A loop phenylalanine stands out at this site on an actinomycete maltose alpha-D-glucosyltransferase, with side chains from two helices of an 81-residue minibinder gathered around it. All structures and binding changes described here are computed predictions, not measurements.

Target sequence: MSSPASLLHWTRRMIEIRKQNPAFGLGSYTELPSSNPAVLAFLREYGDDLVLCVHNFSRFAQPTELDLRAYHARHPVELIGGVRFPAIGELPYLLTLAGHGFYWFRLRKEAQ

Starting binder sequence: MDPKLYVEAFRNLAKAGVSDDEAYDIVLYFMLGAAGEDEKDIEYGEKVIEILSDPETSKEKMEKTIKEAQEDLNELRKLLQ

Predicted complex (target, then binder):
């Protein structure tokens, strides 16, 4: 509940996730244009490992549309919660983030 | 705080030679502090981000602020060991 305990918890989680995903430490960095200036989005790529990070720096819920057409047919899967998001297609990829929220996705190849 | 300032702080840290992972960690550290309960933590985090995001911040002040931010982040990391 306390602010220091929450910060420590999130920092530990992020360190653990980065250790498990070499794209964070060794991967390339490509910032994605976001339709919303409050939202920072970028990709990290290392070999076949491709991670998309999207961060809402506003205290209010914010949408963004991302051009992910280069990654057509991949499915975003959250690194923290494991939730599978809809496949990337030809249309702008819409995400809505809670205030100060973020997503760290692995962009997985289509299983078909 | 204007969310554009967090984005600009990130870009200015990268421009100053801070790695992308470290720059993001610094900005997130202070953004989460600003979302915390303690008014002093909120004020401190906002002050740091204002300095880092301001294009008129002197090179000397930028370097000092980056060093202090990295020290704060490293103290948190020690608690995780």
């Amino acid at each position: 509940m306390s602010s220091p305990a929450s910060l420590l918890h999130w920092t530990r989680r992020m360190i653990e996730i980065r250790k498990q995903n070499p794209a964070f430490g060794l991967g390339s960095y490509t910032e994605l244009p976001s339709s919303n200036p409050a939202v920072l989005a970028f990709l990290r790529e290392y070999g076949d490992d491709l991670v998309l990070c999207v961060h809402n720096f506003s205290r209010f819920a914010q949408p963004t549309e991302l051009d992910l057409r280069a990654y057509h047919a991949r499915h975003p899967v959250e690194l923290i919660g494991g939730v599978r998001f809809p496949a990337i297609g030809e249309l702008p990829y819409l995400l809505t983030l809670a205030g100060h929220g973020f997503y760290w996705f692995r962009l997985r190849k289509e299983a078909q | 705080m204007d969310p554009k300032l967090y984005v600009e702080a990130f870009r200015n840290l990268a421009k100053a030679g801070v790695s992308d992972d470290e720059a993001y960690d610094i900005v997130l550290y202070f953004m989460l502090g600003a979302a915390g309960e303690d008014e002093k933590d909120i004020e401190y985090g906002e002050k740091v981000i204002e300095i880092l995001s301001d294009p008129e911040t002197s090179k000397e002040k930028m370097e000092k602020t980056i060093k202090e931010a990295q020290e704060d982040l490293n103290e948190l990391r020690k608690l995780l060991q």

That phenylalanine is target Phe57, and it touches binder Pro3, Tyr6 and Val7 in helix 1 and Tyr24, Val27 and Met31 in helix 2. Helix 2 also forms salt bridges with target Arg18 and Arg44. Binder helix 4 lies against a target helix that carries Leu7, Leu8, Thr11 and Arg12.

## Variant 1: Leu80→Met

Leu80→Met is predicted to make the binder less potent than the starting design. In helix 4, binder Leu80 rests against target Leu8, Thr11 and Arg12. The variant cannot be placed reliably on the target, so its contacts are unknown. A branched leucine may fit this helical surface better than a flexible methionine.

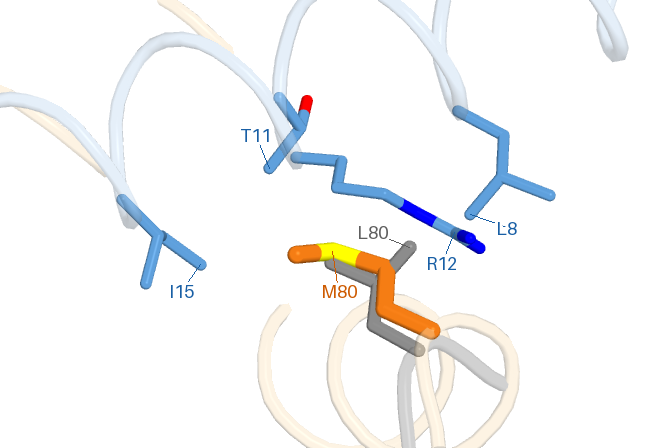
Leu80→Met is shown with the old side chain in gray, the new one in orange, and target Leu8, Thr11, Arg12 and Ile15 in blue. The close-ups each come from a single predicted structure, whose polar contacts are dashed; the discussion ignores those that don't recur across predictions.

## Variant 2: Leu80→Gln

With Leu80→Gln, the modelled binder underperforms the starting design. Again, no dependable bound arrangement emerges. A polar amide is probably a poor substitute beside target Leu8, although the methionine result suggests that shape matters as well as hydrophobicity. Binder Leu80 stays.

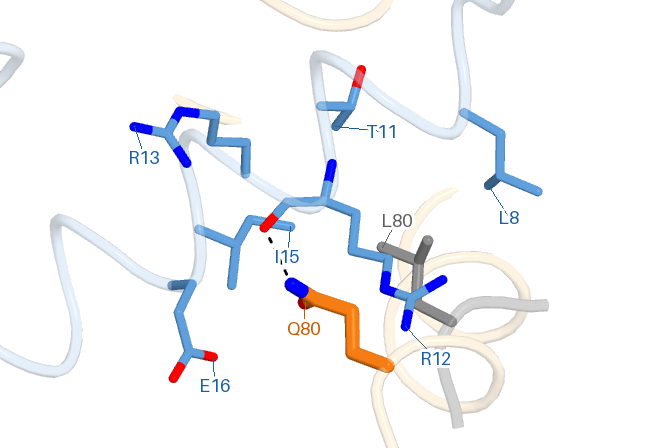
Leu80→Gln is shown with target residues including Leu8, Thr11 and Arg12.

## Variant 3: Tyr29→Ile

Predicted affinity goes down with Tyr29→Ile in binder helix 2. The original tyrosine leans on target Leu7, whereas the isoleucine complex is too uncertain to interpret. The shorter, β-branched side chain may lack the reach of the ring, and tyrosine is retained.

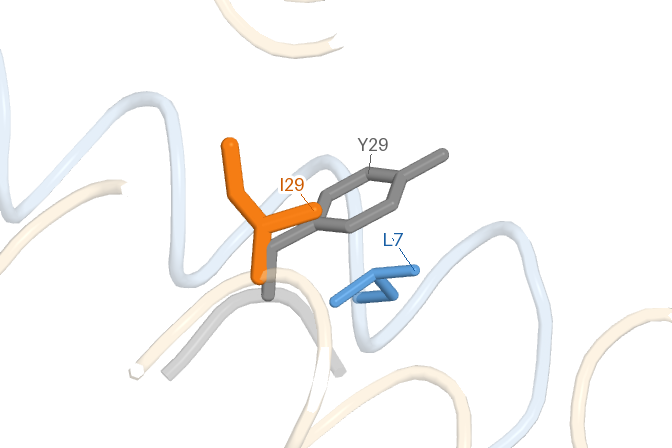
Binder Tyr29→Ile is shown beside target Leu7.

## Variant 4: Tyr24→Phe

For Tyr24→Phe, computed binding shows no clear shift from the starting design. Binder Tyr24, in helix 2, hydrogen-bonds to target His55 and lies against His55 and Phe57. Phenylalanine loses that bond but nestles among target Met14, His55 and Trp104, suggesting that aromatic packing can suffice here. The replacement is not kept.

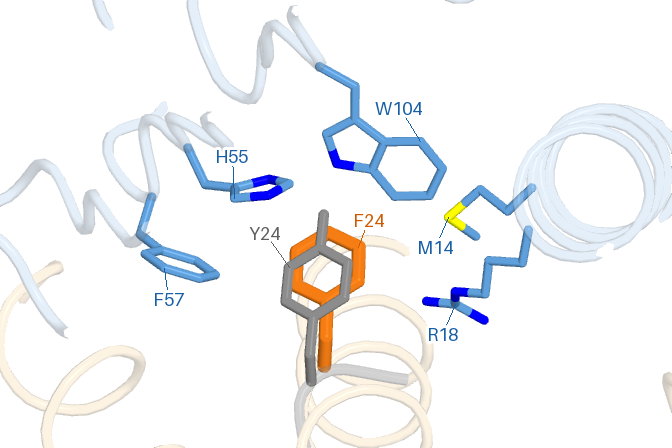
Tyr24→Phe is shown with target Met14, Arg18, His55, Phe57 and Trp104.

## Variant 5: Met31→Ile

The Met31→Ile variant's engagement with the target is expected to fade. Binder Met31 extends from helix 2 to the target loop residues Phe57 and His100. Isoleucine gives no trustworthy placement, so a poor fit of its branched hydrocarbon is only a possibility. The starting design remains the best design so far.

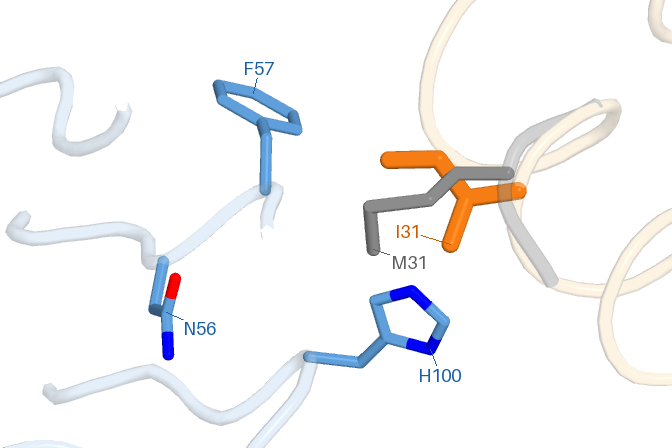
Met31→Ile is shown with target Asn56, Phe57 and His100.

## Variant 6: Met31→Asn

Met31→Asn is predicted to render the binder far more potent than the starting design. Asparagine still touches target Phe57 and adds hydrogen bonds to its backbone and to target His100. Elsewhere, binder Tyr24 gains a hydrogen bond to target Trp104, binder Leu28 and Leu32 reach target Trp10, and binder Leu76 leaves target Thr11.

The short amide appears to satisfy polar groups on the loops that neither methionine nor isoleucine is suited to engage. Asn31 is carried forward.

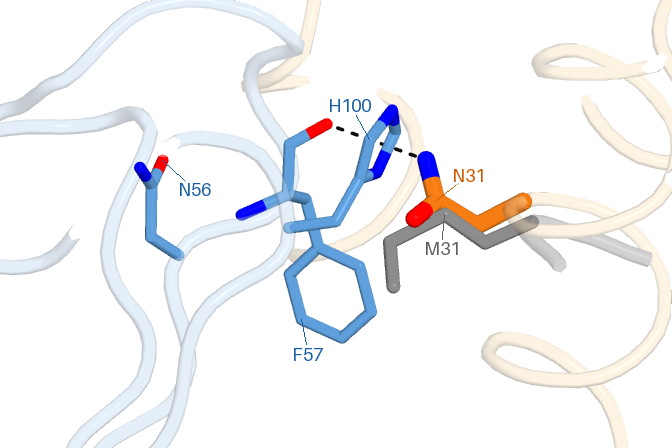
Met31→Asn is shown with target Asn56, Phe57 and His100.

## Variant 7: Asp25→Glu/Asn31→Glu

With Asp25→Glu/Asn31→Glu, the modelled binder falls far below the best design so far. In helix 2, binder Glu25 preserves the salt bridge to target Arg18 and adds packing against it. Binder Glu31 still touches target Phe57 and hydrogen-bonds to His100, but the bond to the Phe57 backbone disappears. That loss is a plausible cause, although the replacements are not separated. Neither is kept.

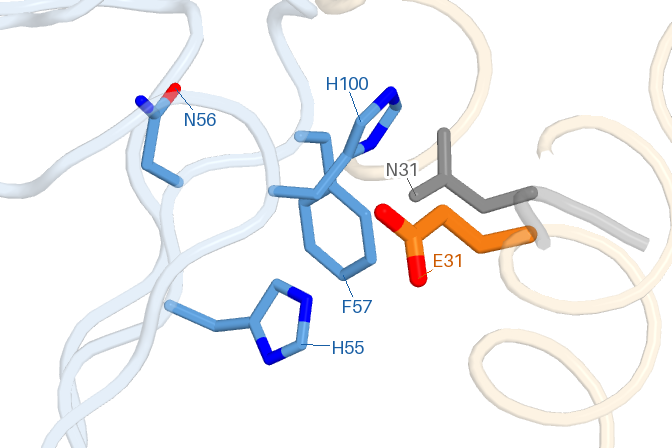
Asn31→Glu is shown with target His55, Asn56, Phe57 and His100.

## Variant 8: Asp21→Thr/Leu32→Met

Predicted affinity stays about level with Asp21→Thr/Leu32→Met, both in helix 2. Binder Thr21 trades salt bridges with target Arg18 and Arg44 for hydrogen bonds to Arg44 and the backbone of target Phe24. Meanwhile, binder Asp20 takes up a salt bridge to Arg44, which may compensate. Binder Met32 holds target Leu7 but lets go of Trp10. The pair is not adopted.

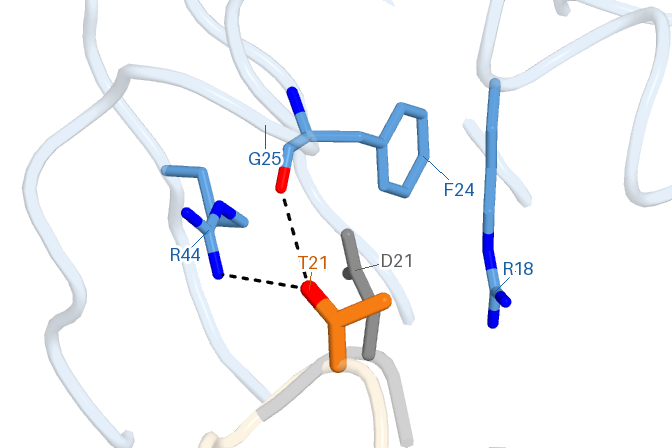
Asp21→Thr is shown with target Arg18, Phe24, Gly25 and Arg44.

## Variant 9: Tyr29→Ala

Tyr29→Ala in the binder moves computed binding downward from the best design so far. Alanine only grazes target Leu7, against which the tyrosine sits. Together with the isoleucine result, this suggests that a large side chain is needed to span the gap. Tyrosine stays.

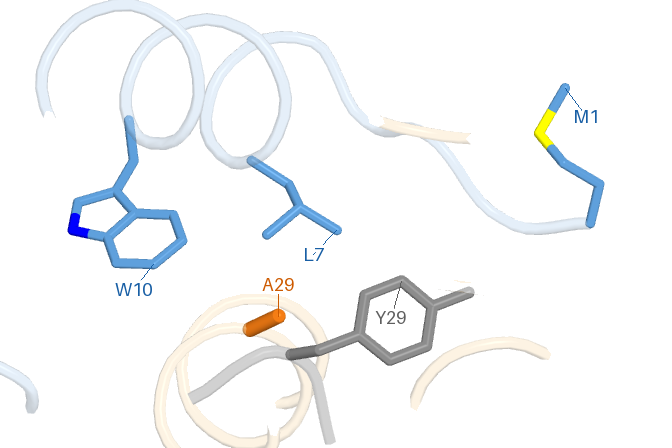
Binder Tyr29→Ala is shown with target Met1, Leu7 and Trp10.

## Variant 10: Leu28→Val

The Leu28→Val variant's engagement is expected to intensify greatly over the best design so far. Binder Leu28, in helix 2, touches target Trp10, whereas valine meets Trp10, His55 and Phe57. Further contacts form between binder Tyr24 and target Trp10, binder Leu32 and target His100, and binder Leu76 and target Thr11.

The smaller side chain may let the helix settle more snugly against these rings, outweighing valine's lower helix propensity. Val28 is carried forward with Asn31.

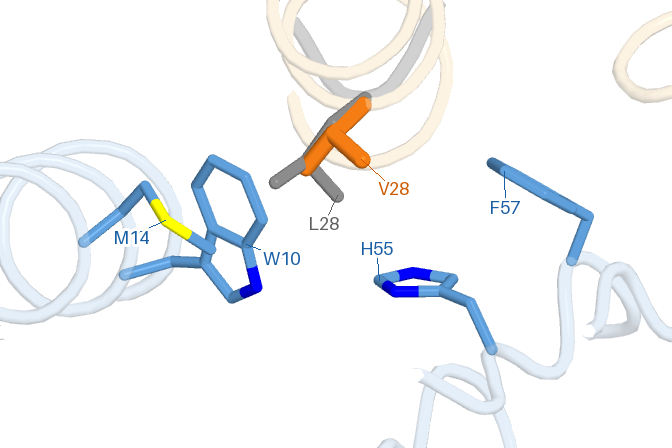
Leu28→Val is shown with target Trp10, Met14, His55 and Phe57.

## Variant 11: Asp20→Val/Gly33→Leu

Asp20→Val/Gly33→Leu is predicted to make the binder more potent than the best design so far. Binder Val20 keeps the aspartate's contact with target Tyr29 and also lies along target Arg44. Binder Leu33 just brushes target Leu7, where glycine has no lasting contact. Among other shifts, binder Tyr24 reaches target Cys53, while binder Asp21 loses its salt bridge to target Arg18.

Added nonpolar packing at position 20 could contribute, as could a steadier helix 2 without glycine. Both replacements are carried forward.

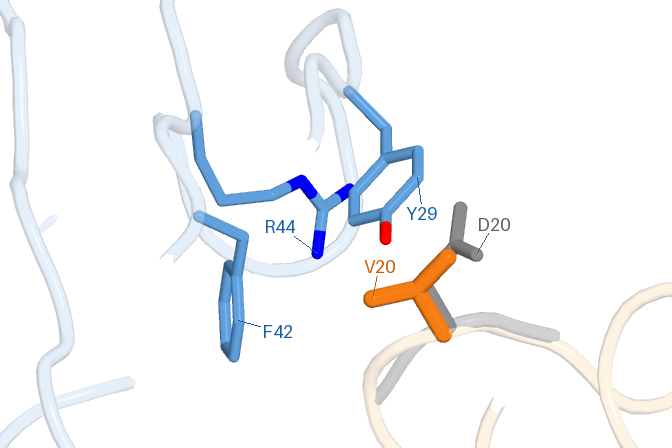
Asp20→Val is shown with target Tyr29, Phe42 and Arg44.

## Variant 12: Tyr24→Leu/Tyr29→Val

With Tyr24→Leu/Tyr29→Val, the modelled binder underperforms the best design so far. Binder Leu24 still meets target Phe42, His55 and Trp104, but lacks the tyrosine's hydrogen bonds and its contacts with target Trp10, Met14 and Cys53. Binder Val29 scarcely reaches target Leu7. The loss of either ring could account for the decline, and both tyrosines stay.

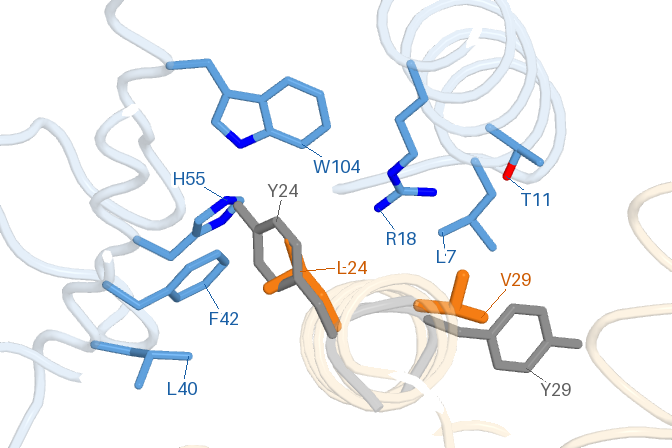
Tyr24→Leu/Tyr29→Val is shown with target residues including Leu7, Phe42, His55 and Trp104.

## Variant 13: Lys4→Glu

Predicted affinity is essentially flat with Lys4→Glu in binder helix 1. Both side chains rest on target Pro37. Proline is uncharged, so the contact probably depends on the methylene groups that lysine and glutamate share. Lys4 is retained.

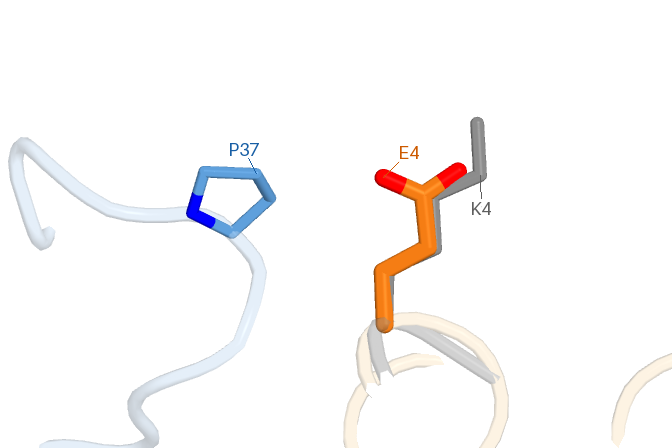
Lys4→Glu is shown beside target Pro37.

## Variant 14: Leu33→Gln

For Leu33→Gln, computed binding has no clear direction relative to the best design so far. Binder Gln33 gives up leucine's glancing contact with target Leu7 and finds no stable partner. Hydrophobic contact here is therefore unlikely to explain variant 11, although a helix effect remains possible, since both residues suit a helix better than glycine. Leu33 stays.

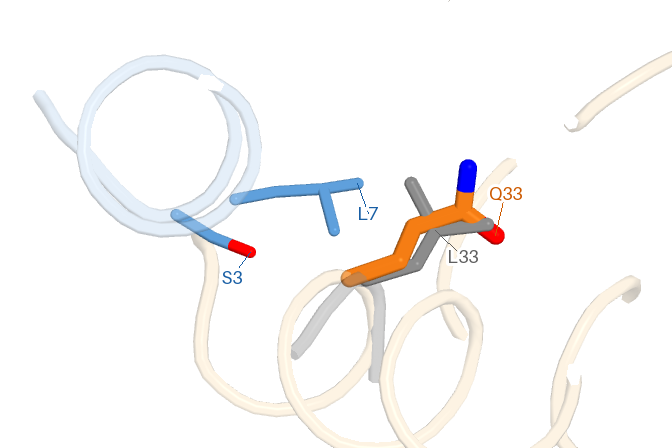
Leu33→Gln is shown with target Ser3 and Leu7.

## Variant 15: Pro3→Trp/Asp21→His

The Pro3→Trp/Asp21→His variant's engagement is expected to weaken relative to the best design so far. In helix 1, binder Trp3 keeps proline's contacts with target Ala38, Phe57 and Ser58 and extends to Arg59. Binder His21 gains a hydrogen bond to target Arg18 but forfeits the salt bridge to Arg44. The lost charge pair, the added bulk or both may be responsible. Neither replacement is kept.

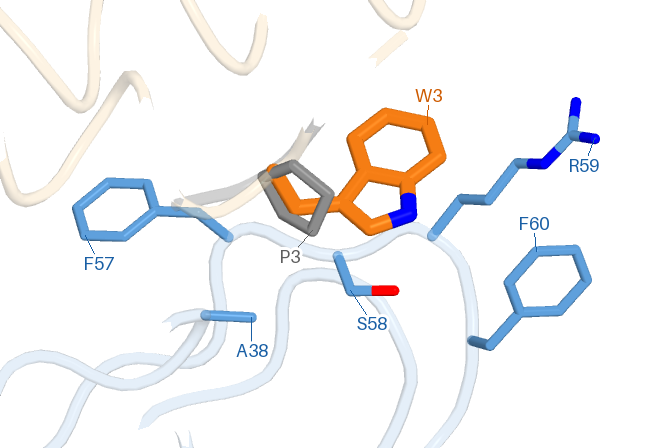
Pro3→Trp is shown with target Ala38, Phe57, Ser58, Arg59 and Phe60.

## Variant 16: Met1→Pro/Leu79→Ala

Met1→Pro/Leu79→Ala is predicted to leave the binder about as potent as the best design so far. Binder position 1 makes no persistent target contact as either residue. In helix 4, Ala79 loses leucine's contact with target Leu8, perhaps tolerably because binder Leu76 and Leu80 still cover it. The pair is not adopted.

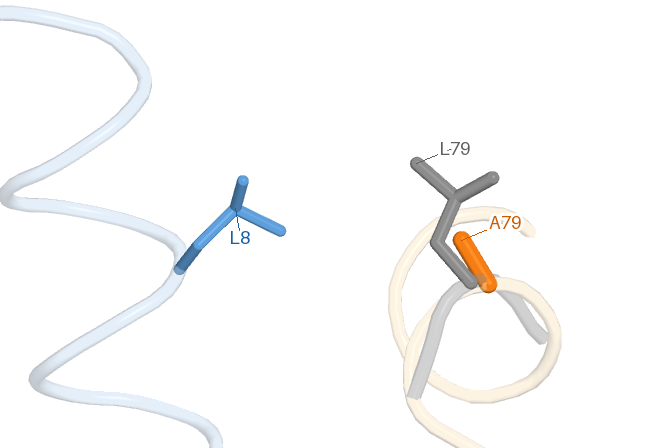
Leu79→Ala is shown beside target Leu8.

## What the target wants from a binder

The best design overall is variant 11, which carries Asp20→Val/Leu28→Val/Met31→Asn/Gly33→Leu. Its interface is modelled with confidence, and its predicted binding is far better than that of the start.

Final binder sequence: MDPKLYVEAFRNLAKAGVSVDEAYDIVVYFNLLAAGEDEKDIEYGEKVIEILSDPETSKEKMEKTIKEAQEDLNELRKLLQ

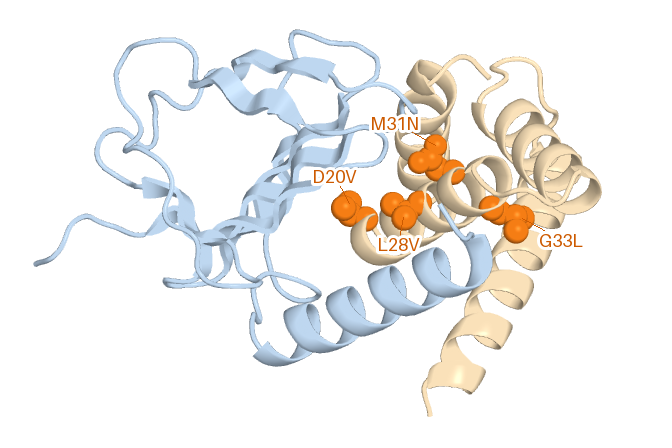
The final complex is shown with the target in pale blue, the binder in pale orange and the side chains that differ from the start as orange spheres.

The predictions favor a close fit of binder helix 2 against target Trp10, His55, Phe57 and His100. The largest computed gains come from a compact valine at binder position 28 and a short, neutral amide at 31 that hydrogen-bonds to the target loops. An aromatic ring appears preferable at 24, with its hydroxyl dispensable at least in the starting design. Tyrosine at 29 and leucine at 80 are favored for covering the target helix around Leu7 and Leu8, while binder helix 1 supplies nonpolar contacts to target Leu40 and Phe57.

Near target Arg44, the predictions are consistent with valine at binder position 20 and a nearby carboxylate to maintain a salt bridge, though this evidence comes from paired replacements. Binder positions 1, 4, 33 and 79 appear more permissive. The predictions argue against isoleucine and probably glutamate at 31, smaller aliphatic side chains at 29 and possibly 24, methionine or glutamine at 80, and the combination of tryptophan at 3 with histidine at 21.